# A minibinder against a RES domain protein

The target was a RES domain-containing protein from Cytophagia, with this sequence: MKVFRLTKSKFASDLSGEGSKLYGGRWNHKGIPCLYLGSSRAMCVLEFSVHVKKEEIPDDLVFVEVILPKCEIFKLTKENLPEDWFSQKISMEIGSNILKENKYLVFQVPSAIIPDEFNYVLNPLHSDFSKVKIKSTVAYHLDERIKQ

The starting binder was a 76-residue, three-helix design: QNPNGPYTEEELKKRWAKYSKLFEIFDPFWKEMKRKGKYEGELATKEEFVDFLVNKLGYTRKEALDIFWDVKLGAL

The site centred on the target's Leu22 and Tyr23. Around them lay Lys8, Lys10, Phe11 and Asp14, a patch formed by Phe48, His51, Val52 and Glu56, and an edge running from Gln88 to Met92. Every structure and outcome here is a model's prediction, plausible but untested by experiment.

Each mutant was made from the current lead, the best design up to that point, and compared with it. All swaps were in the binder.

## Helix 1 and the middle loop

We began with Phe23Trp, which scored level with the starting design. The binder's Phe23 in helix 1 had rested against the target's Leu22, whereas tryptophan found no lasting partner. That contact seemed dispensable here, and the starting design stayed.

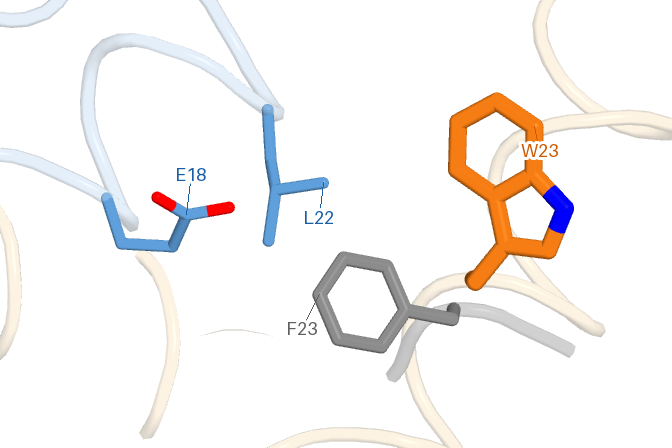
Phe23Trp near the target's Glu18 and Leu22, with the old side chain gray, the new one orange and target residues blue. Each close-up shows one of several predicted models, with close polar atoms joined by dashes; only those that persist from model to model count as bonds in the text.

Ala44Pro was predicted to boost binding and became the current lead. Alanine, in the loop between helices 1 and 2, had made a backbone hydrogen bond to the target's Tyr23. Proline kept that bond and also packed against the tyrosine. Its compact ring probably added a snug contact while stiffening the loop.

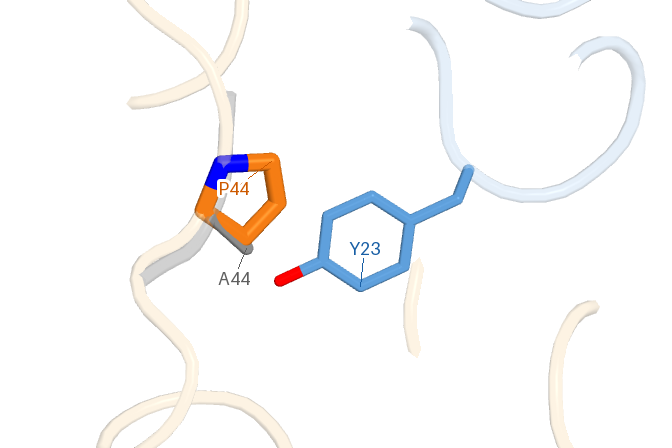
Ala44Pro beside the target's Tyr23.

## Helix 3 and other parts of the rim

Phe49Leu+Asp70Tyr scored below the current lead. Leucine in helix 2 still met the target's Tyr23. In helix 3, however, Asp70 had formed salt bridges with the target's Lys8 and Lys10. Tyrosine gave up both, keeping contact with the target's Phe11 and hydrogen bonding to its Asp14, and the binder shifted. Losing an acid beside two lysines was a plausible cause, though neither swap was tried alone.

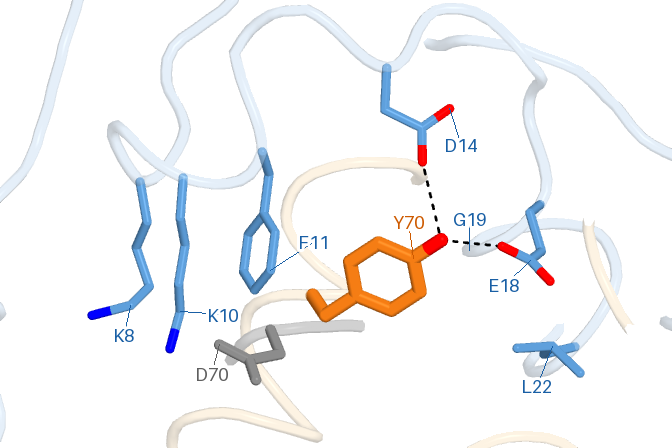
Asp70Tyr among the target's Lys8, Lys10, Phe11 and Asp14.

Gln1Asn+Pro3Ala left the score essentially unchanged. At the binder's amino terminus, only Pro3 had grazed the target, at Phe129, and neither replacement made a stable contact. The pair was not kept.

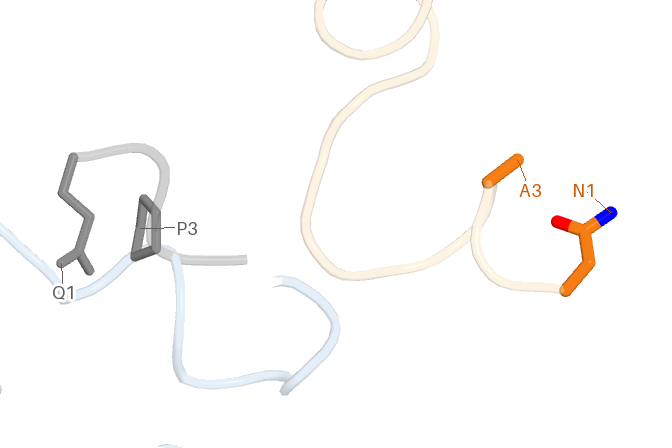
Gln1Asn+Pro3Ala, with the old binder overlaid on the new pose and no target residue near enough to draw.

Trp69Gly was a predicted loss. From helix 3, tryptophan had covered the target's Phe48, His51 and Val52 and hydrogen bonded to its Glu56. Glycine merely brushed the target's Lys8. Removing the large ring presumably left that patch uncovered, and glycine also tends to loosen a helix.

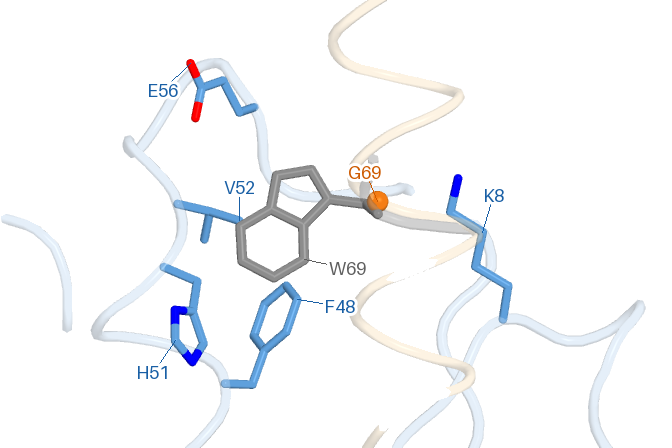
Trp69Gly with the target's Lys8, Phe48, His51, Val52 and Glu56.

Leu43Val+Leu73Ala was inferior by the score. In the middle loop, valine kept leucine's contacts with the target's Gly24, Gly25 and Gln88 and added Tyr23, but no longer reached Met92. In helix 3, alanine still touched the target's Thr7 but lost the backbone hydrogen bond to it and the packing against Phe48. Both swaps shortened a hydrophobic side chain, and either could have been responsible.

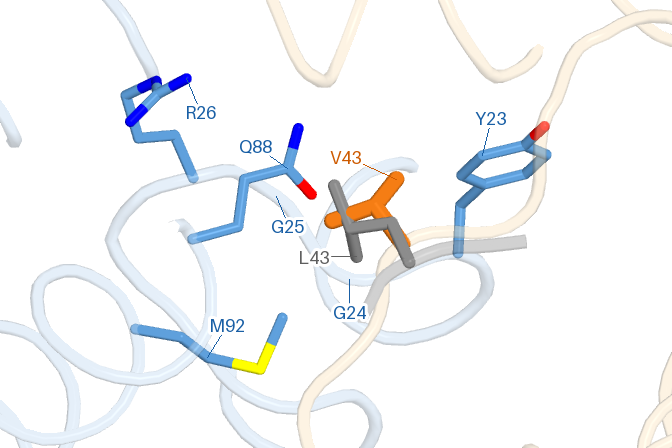
Leu43Val with the target's Tyr23, Gly24, Gly25, Gln88 and Met92.

Trp69Arg+Leu73Lys scored far below the current lead. The model could not place this mutant reliably, so its contacts could not be read. Both original residues had packed against the target's Phe48. Two positive charges probably suited that hydrophobic surface poorly, especially with the target's Lys8 and Lys10 nearby.

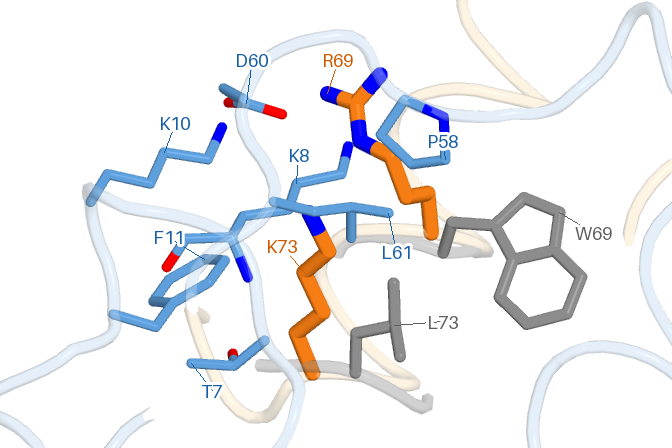
Trp69Arg+Leu73Lys overlaid on the earlier design's pose, near the target's Thr7, Lys8, Lys10 and Phe11.

## Around the target's Glu18 and Tyr23

Tyr19Asn+Glu40Trp brought neither a predicted gain nor a loss, and was set aside. Tyr19 in helix 1 had hydrogen bonded to the target's Asp14 and leaned on its Glu18, and asparagine did neither. In the loop, tryptophan exchanged a glancing contact with the target's Lys89 for packing against its His29. The effects may have cancelled, or both may have been small.

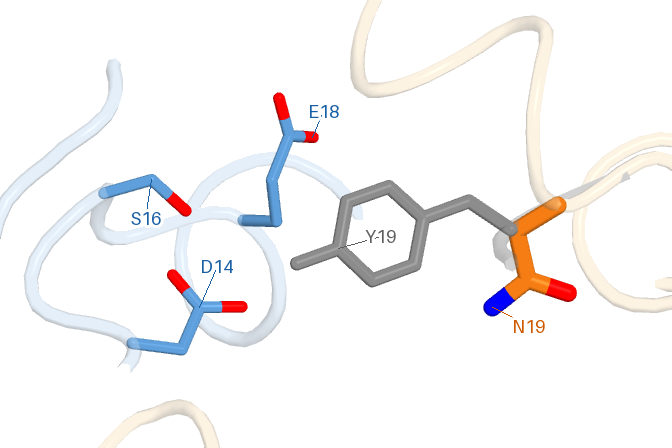
Tyr19Asn near the target's Asp14, Ser16 and Glu18.

Val71His made a poorer predicted binder. Valine and histidine both lay against the target's Gly19 and Tyr23, so the partners at this helix 3 position did not explain the result. A larger, more polar ring may have fitted less comfortably there.

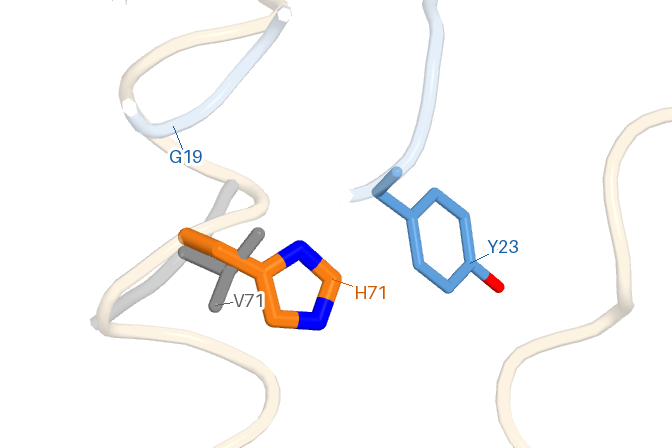
Val71His against the target's Gly19 and Tyr23.

Pro44Trp was predicted to diminish binding sharply. Tryptophan preserved the backbone bond and packing with the target's Tyr23, and even reached its Lys30. Meanwhile, helix 1 lost packing against the target's Phe11, Glu18 and Leu22. With alanine and proline both scoring higher, this loop position appeared to prefer a compact residue, ideally a rigid one.

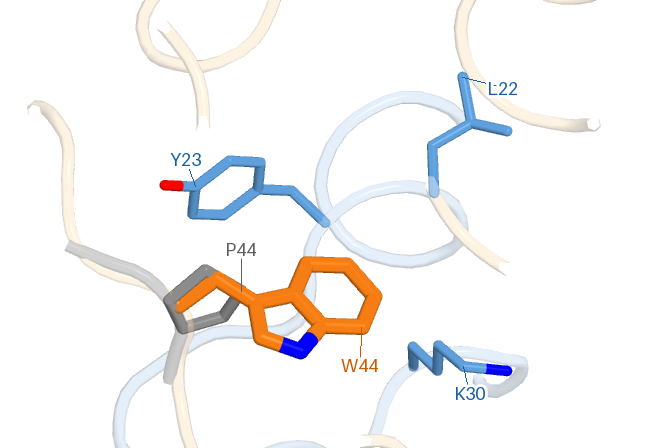
Pro44Trp with the target's Leu22, Tyr23 and Lys30.

## Along helix 3

Gly74Met+Ala75Asn scored about the same as the current lead. Methionine kept glycine's backbone hydrogen bond to the target's Arg5 and added packing on Phe11 and Gly19. Where alanine had made only light contact, asparagine settled against the target's Gly19 and Ser20 and hydrogen bonded to the backbone at Ser20 and Tyr36. The extra contacts brought no evident benefit, and the pair was dropped.

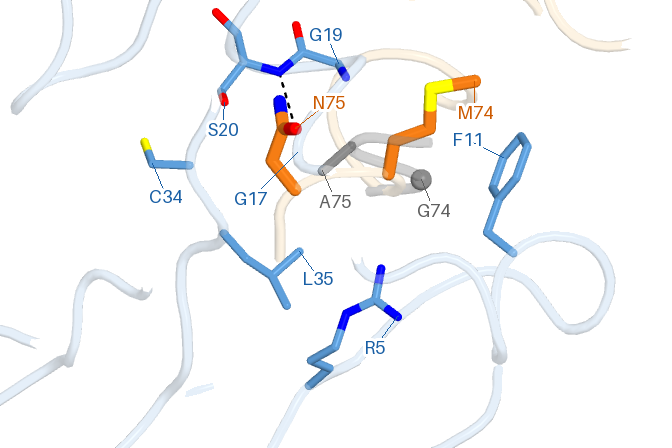
Gly74Met+Ala75Asn near the target's Arg5, Phe11, Gly19 and Ser20.

Ala75Leu likewise made no real difference to the score. Leucine replaced alanine's light touch with packing against the target's Phe11 and Gly19, and its backbone bonded to the target's Glu18 and Gly19. The helix end apparently had room for a medium-sized side chain without needing one, so alanine stayed.

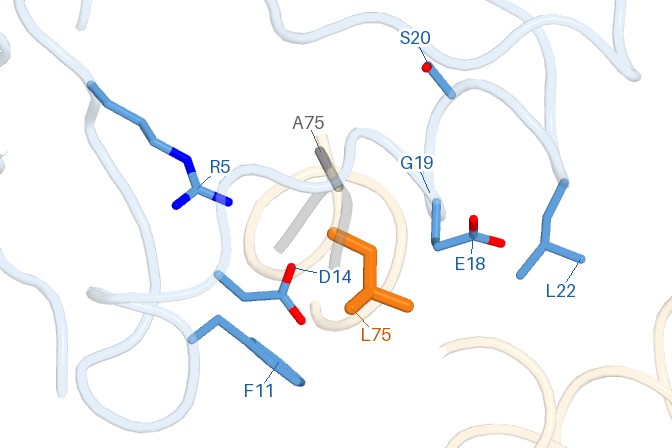
Ala75Leu near the target's Phe11, Glu18, Gly19 and Ser20.

With Leu65Phe, predicted binding held steady. Both side chains lay against the target's Glu56. A ring seemed to offer nothing extra beside this charged residue, and leucine was retained.

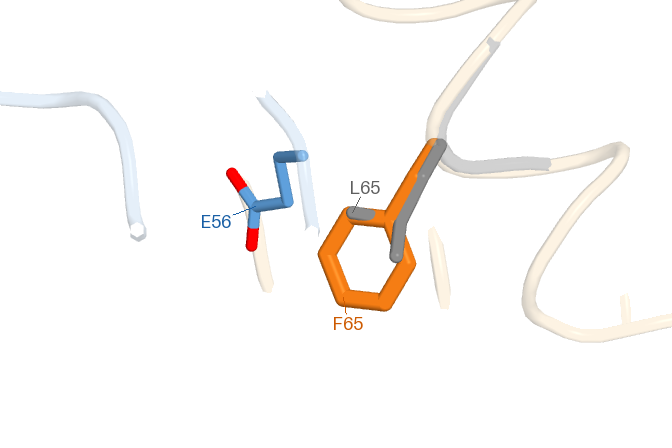
Leu65Phe beside the target's Glu56.

Asp66Asn was also neutral by the score. Aspartate had made a backbone hydrogen bond with the target's Lys8, and asparagine still hydrogen bonded to that residue. The charge seemed unnecessary in this pose, and the current lead stood.

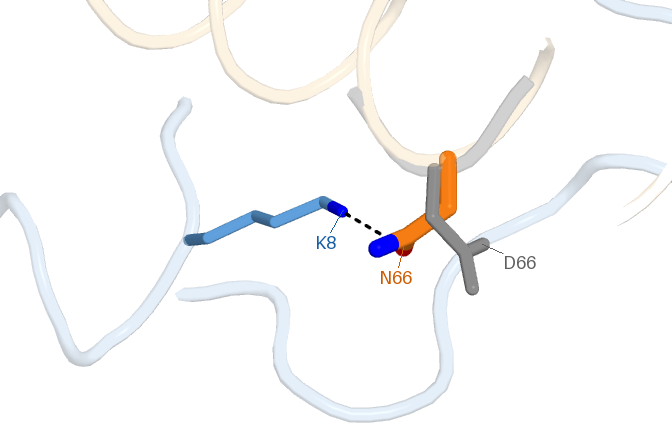
Asp66Asn beside the target's Lys8.

## The Lys89 edge and the neighbouring helices

Lys31Glu+Glu42Asp was a large predicted gain and took over as the current lead. Position 31 in helix 1 had no stable target contact before or after. In the loop, Glu42 had only skimmed the target's Gln88 and Met92, whereas the shorter aspartate packed against its Lys89 and hydrogen bonded to that residue's backbone.

The binder also shifted. Its Trp16 gained packing on the target's Phe11 and Glu18 and a hydrogen bond to Asp14, while its Lys18 and Tyr19 let go of Asp14. The new loop contact may have reseated the binder, but the charge reversal at position 31 could also have contributed, and neither swap was isolated.

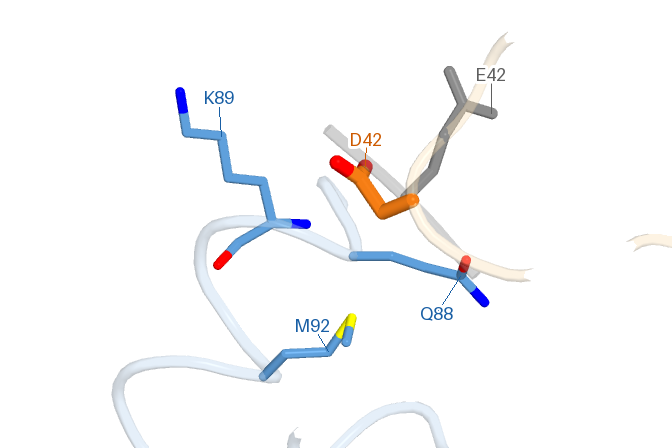
Glu42Asp with the target's Gln88, Lys89 and Met92.

Phe68Ile+Lys72Gln was far inferior by the score. Both helix 3 positions still touched the target's Tyr23, but the binder's Trp16 lost its hold on the target's Phe11, Asp14 and Gly19. An aromatic ring and a long lysine chain may have cradled the tyrosine in a way that supported the whole pose, though their shares could not be separated.

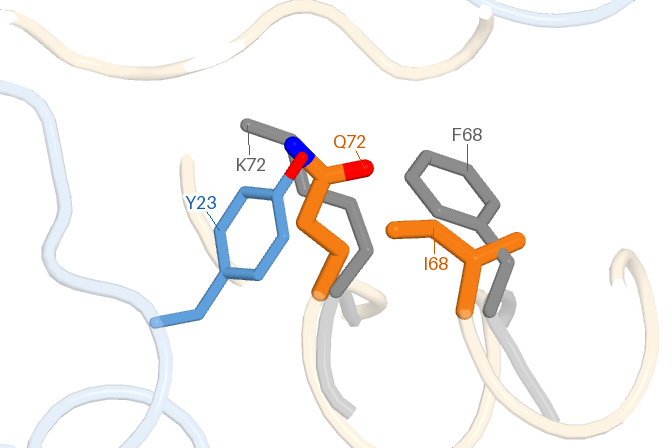
Phe68Ile+Lys72Gln beside the target's Tyr23.

Ser20Gln+Asp27Glu scored below the current lead. In helix 1, serine had grazed the target's Leu22 and aspartate had formed a salt bridge with its Lys30. Neither longer replacement held a contact, and the binder's Trp16 again lost the same partners. Keeping the negative charge had not been enough to keep the bridge.

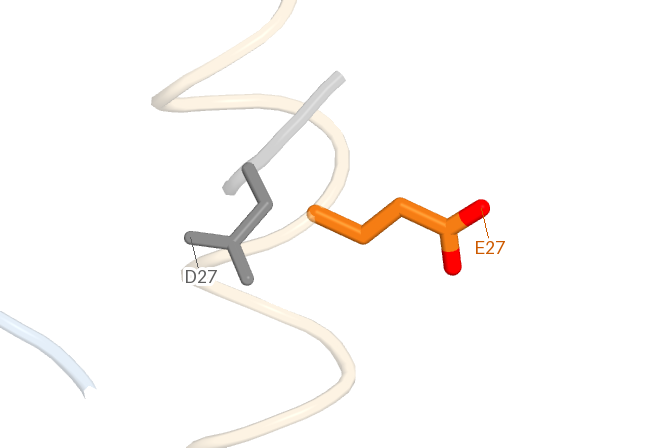
Asp27Glu, with the old binder overlaid on the new pose and no target residue near enough to draw.

Gly74Leu+Ala75Trp was a much poorer predicted binder. Glycine and alanine had sat by the target's Ser20. Leucine now reached the target's Phe11 and Gly19, and tryptophan spread across Gly19, Ser20, Gly25 and Tyr36. The binder shifted, its Arg15 lost a salt bridge to the target's Asp14, and its Trp16 left Phe11 and Asp14. The previous lead had tolerated moderate growth here, so this pair may have been too bulky for the newer pose.

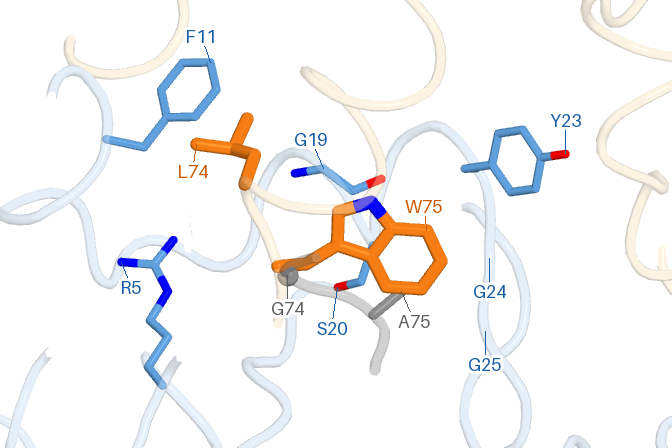
Gly74Leu+Ala75Trp, with the old binder overlaid on the new pose, near the target's Phe11, Gly19, Ser20 and Gly25.

## What this target wants

The best design overall carried Lys31Glu+Glu42Asp+Ala44Pro. It scored far above the start, and its interface was modelled with confidence: QNPNGPYTEEELKKRWAKYSKLFEIFDPFWEEMKRKGKYEGDLPTKEEFVDFLVNKLGYTRKEALDIFWDVKLGAL

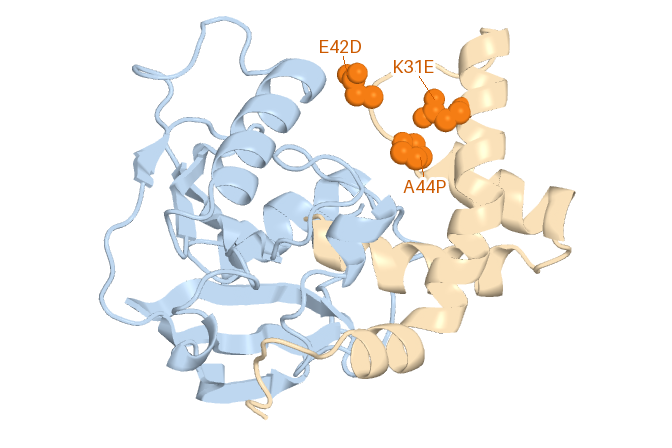
The whole final complex, with the target pale blue, the binder pale orange and the side chains that differ from the start as orange spheres.

The predictions favored a close fit around the target's Tyr23, with compact proline at binder position 44 and small, nonpolar valine at 71. They also favored a large aromatic side chain at 69 over the target's Phe48, His51 and Val52.

Paired swaps gave less certain support to Phe68 and Lys72 beside the tyrosine, and to full-length leucines at 43 and 73. They likewise favored aspartates at binder positions 27, 42 and 70, facing the target's Lys30, Lys89, and Lys8 with Lys10, respectively, and glutamate at 31 alongside Asp42. The binder's Trp16 was never swapped, but its contacts with the target's Phe11 and Asp14 came and went with the best-scoring pose.

The predictions argued against tryptophan at binder position 44, histidine at 71, glycine at 69, a pair of positive charges at 69 and 73, and heavy bulk at 74 and 75 together. Extra contacts often brought no predicted gain, so the favored design was one whose side chains fitted locally while leaving the rest of the interface well seated.